# Side-chain replacements in a minibinder against a YabP/YqfC family protein

The target is a YabP/YqfC family sporulation protein from Erysipelotrichaceae.

Target sequence: MITMKRDQLMIEQYRRIRRAQSDQVEVEMEGYVLIIEGSDLVMQAMTKDEILLQGSLRCVRVAADAQ

Starting binder sequence: SVKKGKLIETFIIEGDLEKELKRVRKESAKAFEKADEVEIKVKFKGYSEKDAQEAFLKKFLIVPEAAKGKSFIITKEVN

Folding the sequences together gives this model.
Amino acid sequence: MITMKRDQLMIEQYRRIRRAQSDQVEVEMEGYVLIIEGSDLVMQAMTKDEILLQGSLRCVRVAADAQ
Amino acid sequence: SVKKGKLIETFIIEGDLEKELKRVRKESAKAFEKADEVEIKVKFKGYSEKDAQEAFLKKFLIVPEAAKGKSFIITKEVN
Repeated sequence: MITMKRDQLMIEQYRRIRRAQSDQVEVEMEGYVLIIEGSDLVMQAMTKDEILLQGSLRCVRVAADAQ
Repeated sequence: SVKKGKLIETFIIEGDLEKELKRVRKESAKAFEKADEVEIKVKFKGYSEKDAQEAFLKKFLIVPEAAKGKSFIITKEVN
């Protein structure tokens, strides 16, 4: 069952983690970089290419690769 | 190709959360059609931090098709 009550972010099919700090997580995705800023950020691996991000999120940035 | 500069849009969410989220998604899609780089600021008024974050994540998961392949920033503020 998928619930919409979660306040956590699931990141799927990531290529690698570029940075993981309590205030910033940078994830290399296919074709873009996902940058998440906040506080008390904690990553927990769910499967080989899936991670659950917990904590307070303030900003989500997507930086697409060059056109 | 680069067509336009950066566009910053601010949306205030209060009252009916589901109705407001639907509105913001529709309006933000128009912003992505106008610019190559977009920043969306979402201000949640009258909600707890937990409720605002849940809603914020729900909005991110349904990012408009117009935003695919583009760079963007979505920022949450809770009042």

All structures and binding outcomes here are computed predictions, and none is measured in an assay.

## 1. E54Q+G69F+I73L

E54Q+G69F+I73L is predicted to bind far worse than the starting binder, which remains the parent sequence. In the parent, E54 on the binder's second helix rests against target M4 and R6, loop residue G69 grazes target A64, and I73 on the third strand lies against target R61. The variant cannot be placed reliably on the target. Losing a negative charge near an arginine or crowding the loop could each be responsible.

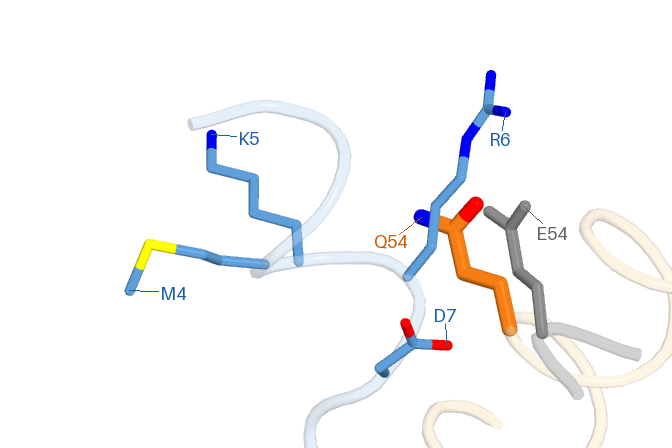
E54Q beside target M4, K5, R6 and D7, with the old side chain gray, the new one orange and target residues blue. The close-ups each come from a single predicted structure, whose polar contacts are dashed; the text goes by what most predictions agree on, which may be fewer bonds.

## 2. S71V+F72I+I74M

S71V+F72I+I74M is expected to reduce affinity and is not kept. Binder S71 normally hydrogen-bonds to the backbone of target A64, while binder F72 and I74 pair backbone to backbone with target V62 and V60. No dependable complex emerges for this design. Valine lacks the serine hydroxyl, and isoleucine lacks the ring that covers target V62, so the strand pairing may lose support from its side chains.

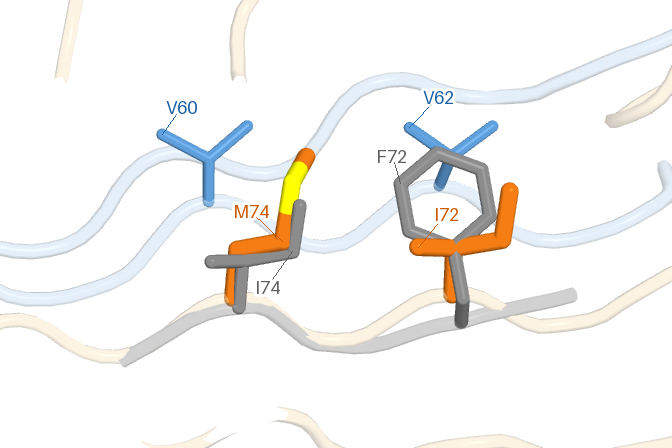
F72I and I74M with target V60 and V62.

## 3. Q53V+E54Q+S71T

Q53V+E54Q+S71T is predicted to be severely damaging. In the parent sequence, helix residue Q53 hydrogen-bonds to the backbone of target D7, G55 and L57, which a valine side chain cannot do. That is a plausible cause, but the variant's position is uncertain, and the other replacements also alter residues that touch the target.

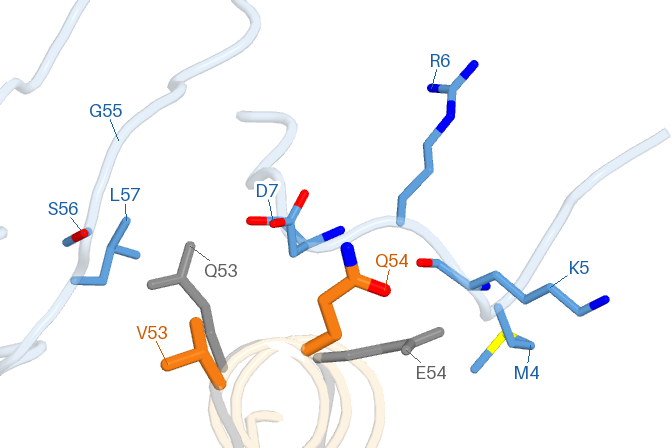
Q53V and E54Q laid onto the parent's pose, near target M4, R6, D7, G55 and L57.

## 4. S1D+G69N+F72I

S1D+G69N+F72I is inferior to the parent sequence by the score. Binder position 1 still has no lasting contact, and N69 only brushes target A64, as the glycine does. Binder I72 keeps the backbone bond to target V62 but no longer packs against it. Binder F56 and F60 also leave target V60, and binder S71 loses its bond to target A64. The smaller side chain at 72 may loosen this whole stretch.

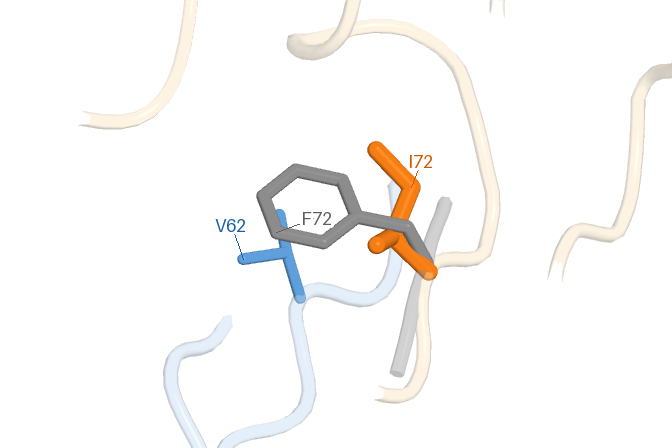
F72I next to target V62.

## 5. L57M+P64L+I73V

L57M+P64L+I73V is predicted to bind far better and becomes the parent sequence. Binder M57 keeps the leucine's contacts with target D7, Q8 and L9, and its longer, flexible chain also reaches target M4 and L57. Where binder P64 makes no stable contact, L64 settles against target I2 and V62. Binder V73 meets target R61 just as isoleucine does.

Elsewhere, binder F56 moves from target V60 to target L57, binder I74 gains packing against target V60, and binder Q53 lets go of target D7. Wider hydrophobic coverage probably drives the gain, and removing a proline may steady the helix, although no single replacement can take the credit.

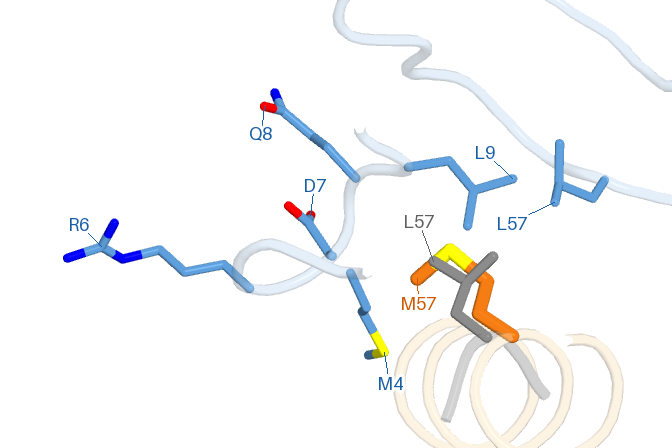
L57M among target M4, D7, Q8, L9 and L57.

## 6. L7K+E9Q+Q53N

L7K+E9Q+Q53N is expected to enhance affinity, and all three replacements are carried forward. Binder positions 7 and 9, on the first strand, do not engage the target before or after. Binder N53 retains the hydrogen bonds to the backbone of target G55 and L57 and still leans on target S56, though it no longer packs against target L57. Binder E49 gains a hydrogen bond to target S56, while binder E54 comes close to the like-charged target D7. The shorter amide may let the helix seat more snugly, but the first-strand changes could also contribute.

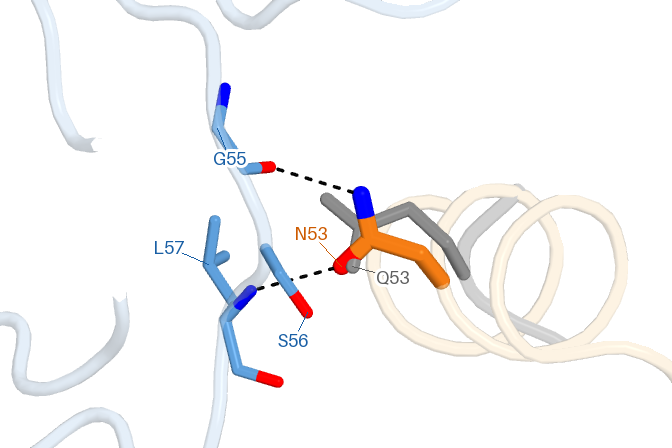
Q53N beside target G55, S56 and L57.

## 7. N53V+F60Y+L61F

By the score, N53V+F60Y+L61F is far inferior to the parent sequence. There, binder F60 sits among target I2, L9, L34 and V60, and binder L61 covers target I2, T3 and M4. The variant has no trustworthy binding mode. It removes the amide at 53, adds a hydroxyl to a ring in oily surroundings and enlarges position 61, any of which might disrupt the fit.

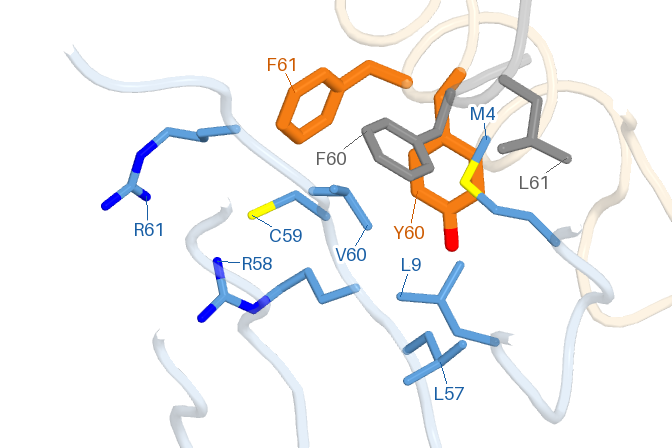
F60Y and L61F with target M4, L9, L57 and V60.

## 8. L64Y+I74M+K76E

A large drop in affinity is expected for L64Y+I74M+K76E. The parent's L64 contacts target I2 and V62, its I74 pairs with target V60, and its K76 hydrogen-bonds to the backbone of target L57 and R58. Without a reliable new complex, the cause is open. Tyrosine may be too bulky for the leucine's site, or the charge reversal at 76 may unsettle the end of the strand.

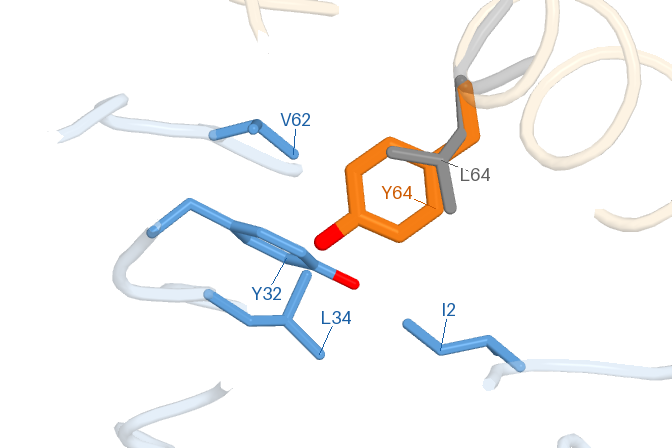
L64Y laid onto the parent's pose, among target I2, Y32, L34 and V62.

## 9. M57K+F72Y+K76Q

M57K+F72Y+K76Q is predicted to bind much worse, with no settled position on the target. In the parent's arrangement, lysine at 57 would bring a charge to where methionine lies against target M4, L9 and L57. Burying it is probably costly, even with target D7 nearby. The replacements at 72 and 76 both affect the pairing strand and may add to the loss.

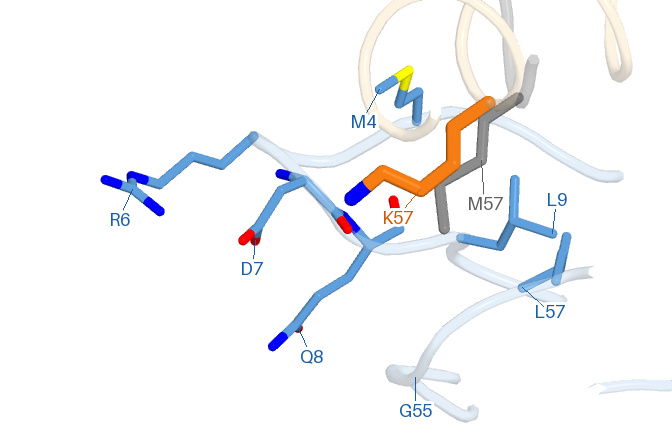
M57K laid onto the parent's pose, with target M4, D7, Q8, L9 and L57.

## 10. E37W+E54L+I74E

E37W+E54L+I74E is predicted to be tolerated, with no clear change, so the parent sequence stays. Binder position 37 only skims target R61 in either form. Binder L54 removes the like-charge pairing with target D7 and adds contact with target M4. Binder E74 keeps the backbone bond to target V60 but gives up the packing, while binder F56 gains contact there. The bond from binder E49 to target S56 disappears. Gains and losses may cancel, or these side chains may matter little.

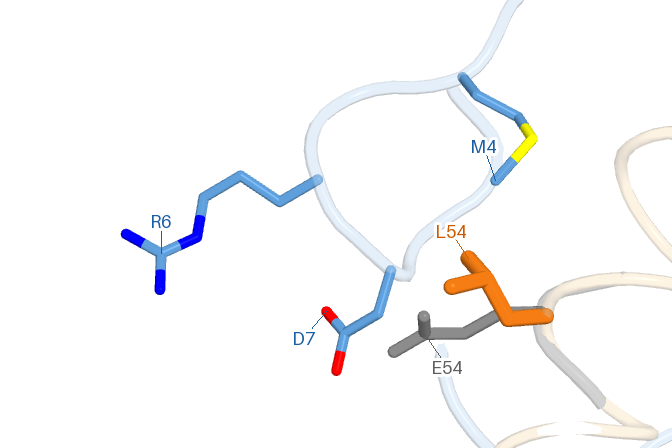
E54L beside target M4, R6 and D7.

## 11. E49L+F72D+K76Y

E49L+F72D+K76Y is predicted to be highly damaging, and its contacts cannot be assigned with confidence. Leucine cannot reproduce the side-chain hydrogen bond from binder E49 to target S56, although design 10 loses that bond at no net cost. Likelier causes are the aspartate, a charged and poor strand former replacing the ring on target V62, and the bulky tyrosine near target R58.

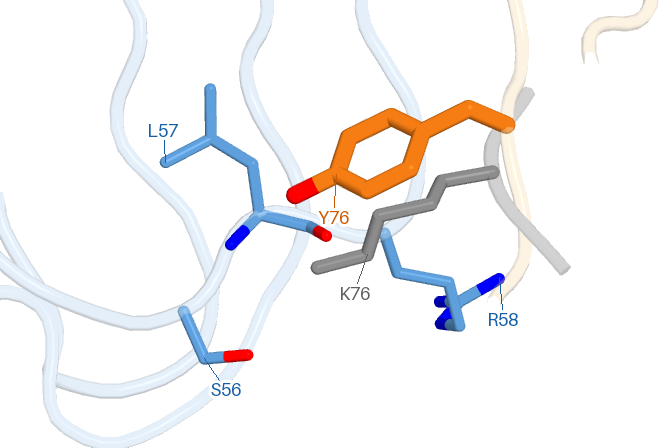
K76Y laid onto the parent's pose, next to target S56, L57 and R58.

## 12. E37D+F56L+V73I

E37D+F56L+V73I is inferior by the score and is dropped. Binder D37 loses a marginal contact with target R61, binder L56 still meets target L57, and binder I73 touches target C59 as well as R61. Binder E49 again loses its bond to target S56. These modest shifts do not clearly explain the result.

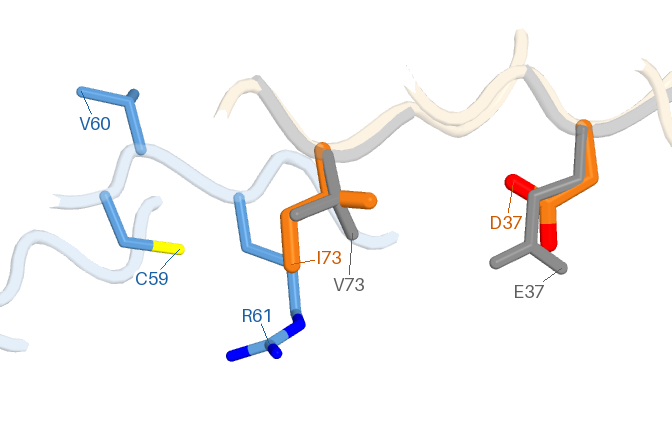
V73I and E37D with target C59, V60 and R61.

## 13. F60M+L61Y+K76E

F60M+L61Y+K76E is expected to reduce affinity sharply. The parent's F60 and L61 together cover a largely nonpolar surface that includes target I2, M4, L9, L34 and V60, whereas the variant finds no convincing placement. Shape may matter as much as hydrophobicity here, since methionine lacks the flat ring and tyrosine is larger than leucine. K76E, shared with design 8, is another possible cause.

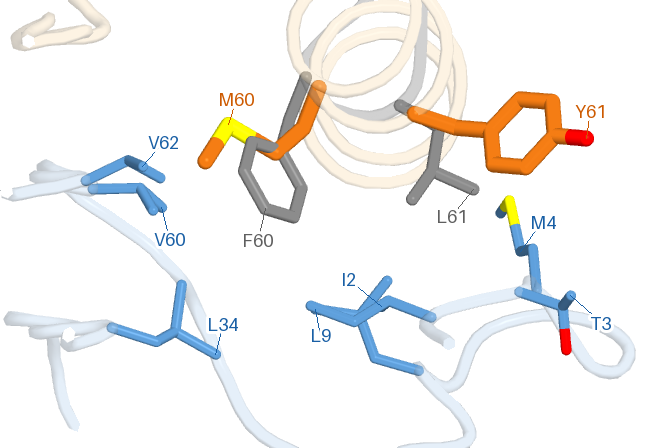
F60M and L61Y laid onto the parent's pose, among target I2, M4, L9, L34 and V60.

## 14. K70N+I74F+T75V

K70N+I74F+T75V is predicted to bind worse than the parent sequence. Binder positions 70 and 75 stay at the fringe of the interface. Binder F74 holds the backbone bond to target V60 without packing against it, and binder F60 trades target L9 for V62. Because design 10 tolerates lost packing at 74, the shift of binder F60, perhaps forced by the new ring, is the more plausible explanation. Relief of the like-charge contact between binder E54 and target D7 does not compensate.

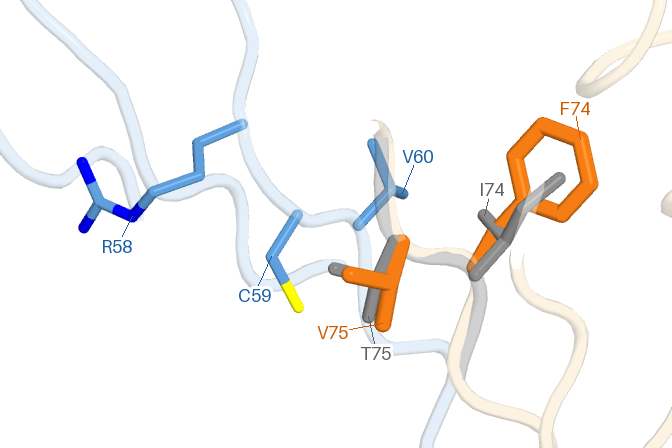
I74F and T75V along target R58, C59 and V60.

## 15. V2I+V42L+K59M

V2I+V42L+K59M is superior by the score and becomes the parent sequence. These binder positions lie in a loop, the second strand and the second helix, and none contacts the target consistently before or after. Even so, binder F56 now reaches target R58 and V60, and binder T75 closes onto target C59. The effect appears indirect, possibly through altered packing within the binder.

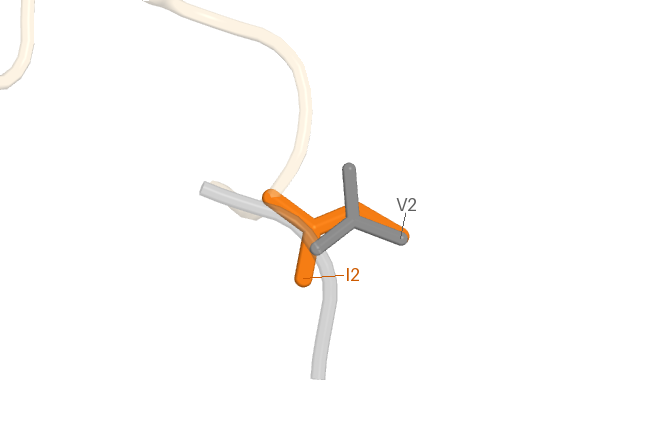
V2I, with no target residue near enough to be drawn.

## 16. F56Y+K58L+L61N

Much weaker binding is predicted for F56Y+K58L+L61N. Binder Y56 gains a hydrogen bond to the backbone of target V60 but leaves target R58. Binder L58 loses the lysine's contact with target M4, and binder N61 keeps target M4 but not I2 or T3. Binder M57 and F60 both withdraw from target L9, and binder N53 stops packing against target S56. The new hydrogen bond seems a poor exchange for so much nonpolar contact.

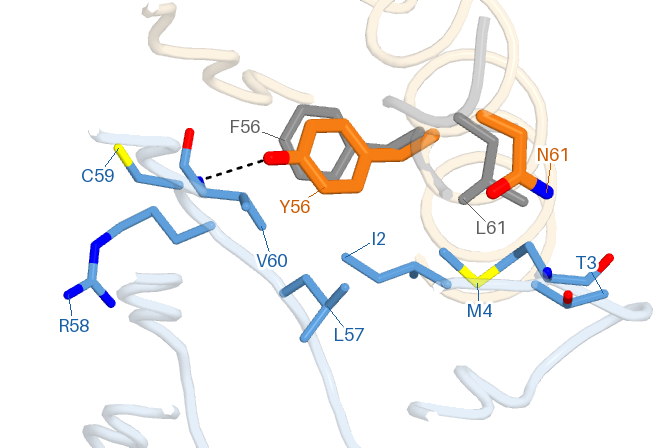
F56Y and L61N with target I2, T3, M4, L57, R58 and V60.

## 17. G15D+L61K+V73T

G15D+L61K+V73T is predicted to be damaging. Binder loop position 15 remains outside the interface. The leucine's packing against target I2, T3 and M4 dwindles to a glancing contact of binder K61 with the first two, and binder T73 only grazes target R61. Binder F60 picks up target V62, but this is not enough. As in design 16, a polar residue at 61 appears ill suited to this patch.

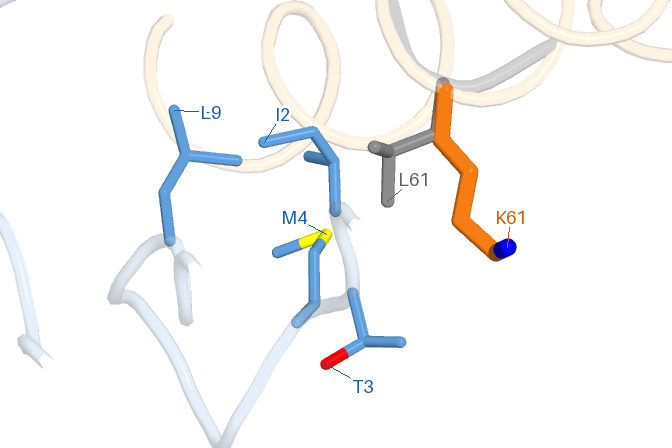
L61K near target I2, T3, M4 and L9.

## 18. K50L+M57S+F72L

K50L+M57S+F72L is far inferior by the score. Binder S57 touches only target M4 and K5, abandoning target D7, Q8, L9 and L57. Binder F56 and F60 take up contact with target M4, while binder E49 and N53 lose their bonds to target S56 and G55, respectively. Since binder position 50 stays peripheral and L72 preserves the contacts with target V62, the small polar serine is the likeliest cause.

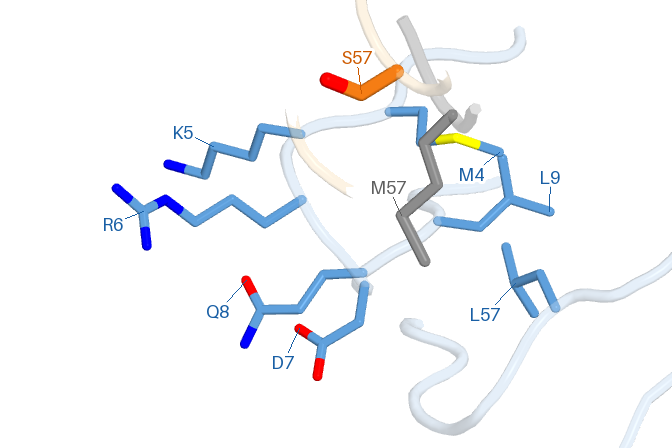
M57S among target M4, K5, D7, Q8, L9 and L57.

## 19. M57A+F60L+I74P

M57A+F60L+I74P is expected to reduce affinity greatly and is not kept. No reliable complex is obtained. Alanine and leucine shrink the binder side chains that meet target L9 and its neighbours, and proline lacks the backbone NH used in strand pairing, here with target V60. Both the helix and the strand contacts probably suffer.

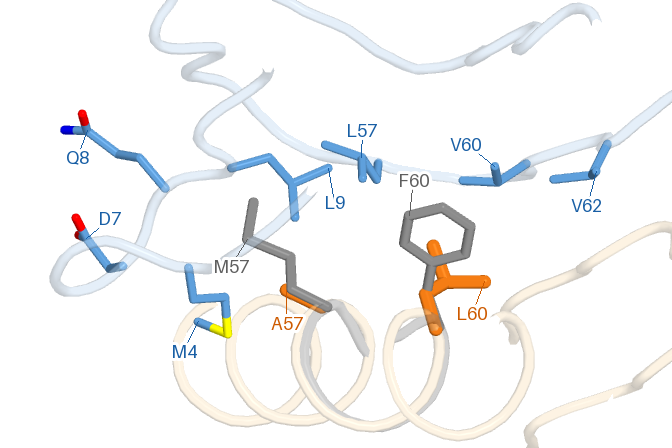
M57A and F60L laid onto the parent's pose, with target M4, L9, L57, V60 and V62.

## The final design

Design 15 is the best overall and is predicted to bind far better than the starting binder, with a confidently modelled interface. It carries V2I+L7K+E9Q+V42L+Q53N+L57M+K59M+P64L+I73V.

Final binder sequence: SIKKGKKIQTFIIEGDLEKELKRVRKESAKAFEKADEVEIKLKFKGYSEKDANEAFMKMFLIVLEAAKGKSFVITKEVN

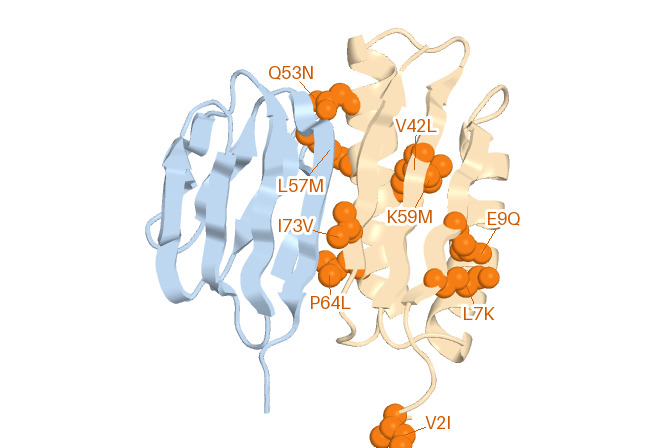
The whole final complex, with the target pale blue, the binder pale orange and side chains that differ from the start as orange spheres.

## What this target wants from a binder

The predictions favor a helix that covers the target's hydrophobic strand surface, alongside a strand that pairs with target R58, V60 and V62. Because replacements come in groups, preferences at single positions are inferences.

On the binder helix, the favored set is a long, flexible methionine at 57, phenylalanines at 56 and 60, and leucines at 61 and 64. Together they cover target I2, M4, L9, L34, L57, V60 and V62. Binder position 53 suits an amide, asparagine in the best design, that can hydrogen-bond to the backbone of target G55 and L57.

On the binder strand, positions 72, 74 and 76 carry the backbone pairing. The favored side chains are phenylalanine at 72, valine at 73, isoleucine at 74 and lysine at 76, although position 74 accepts glutamate in one combination.

The predictions disfavor designs with valine at 53, small or charged residues at 57, polar or aromatic residues at 61, proline in the pairing strand, or any tested substitute for binder F60, F72 or K76.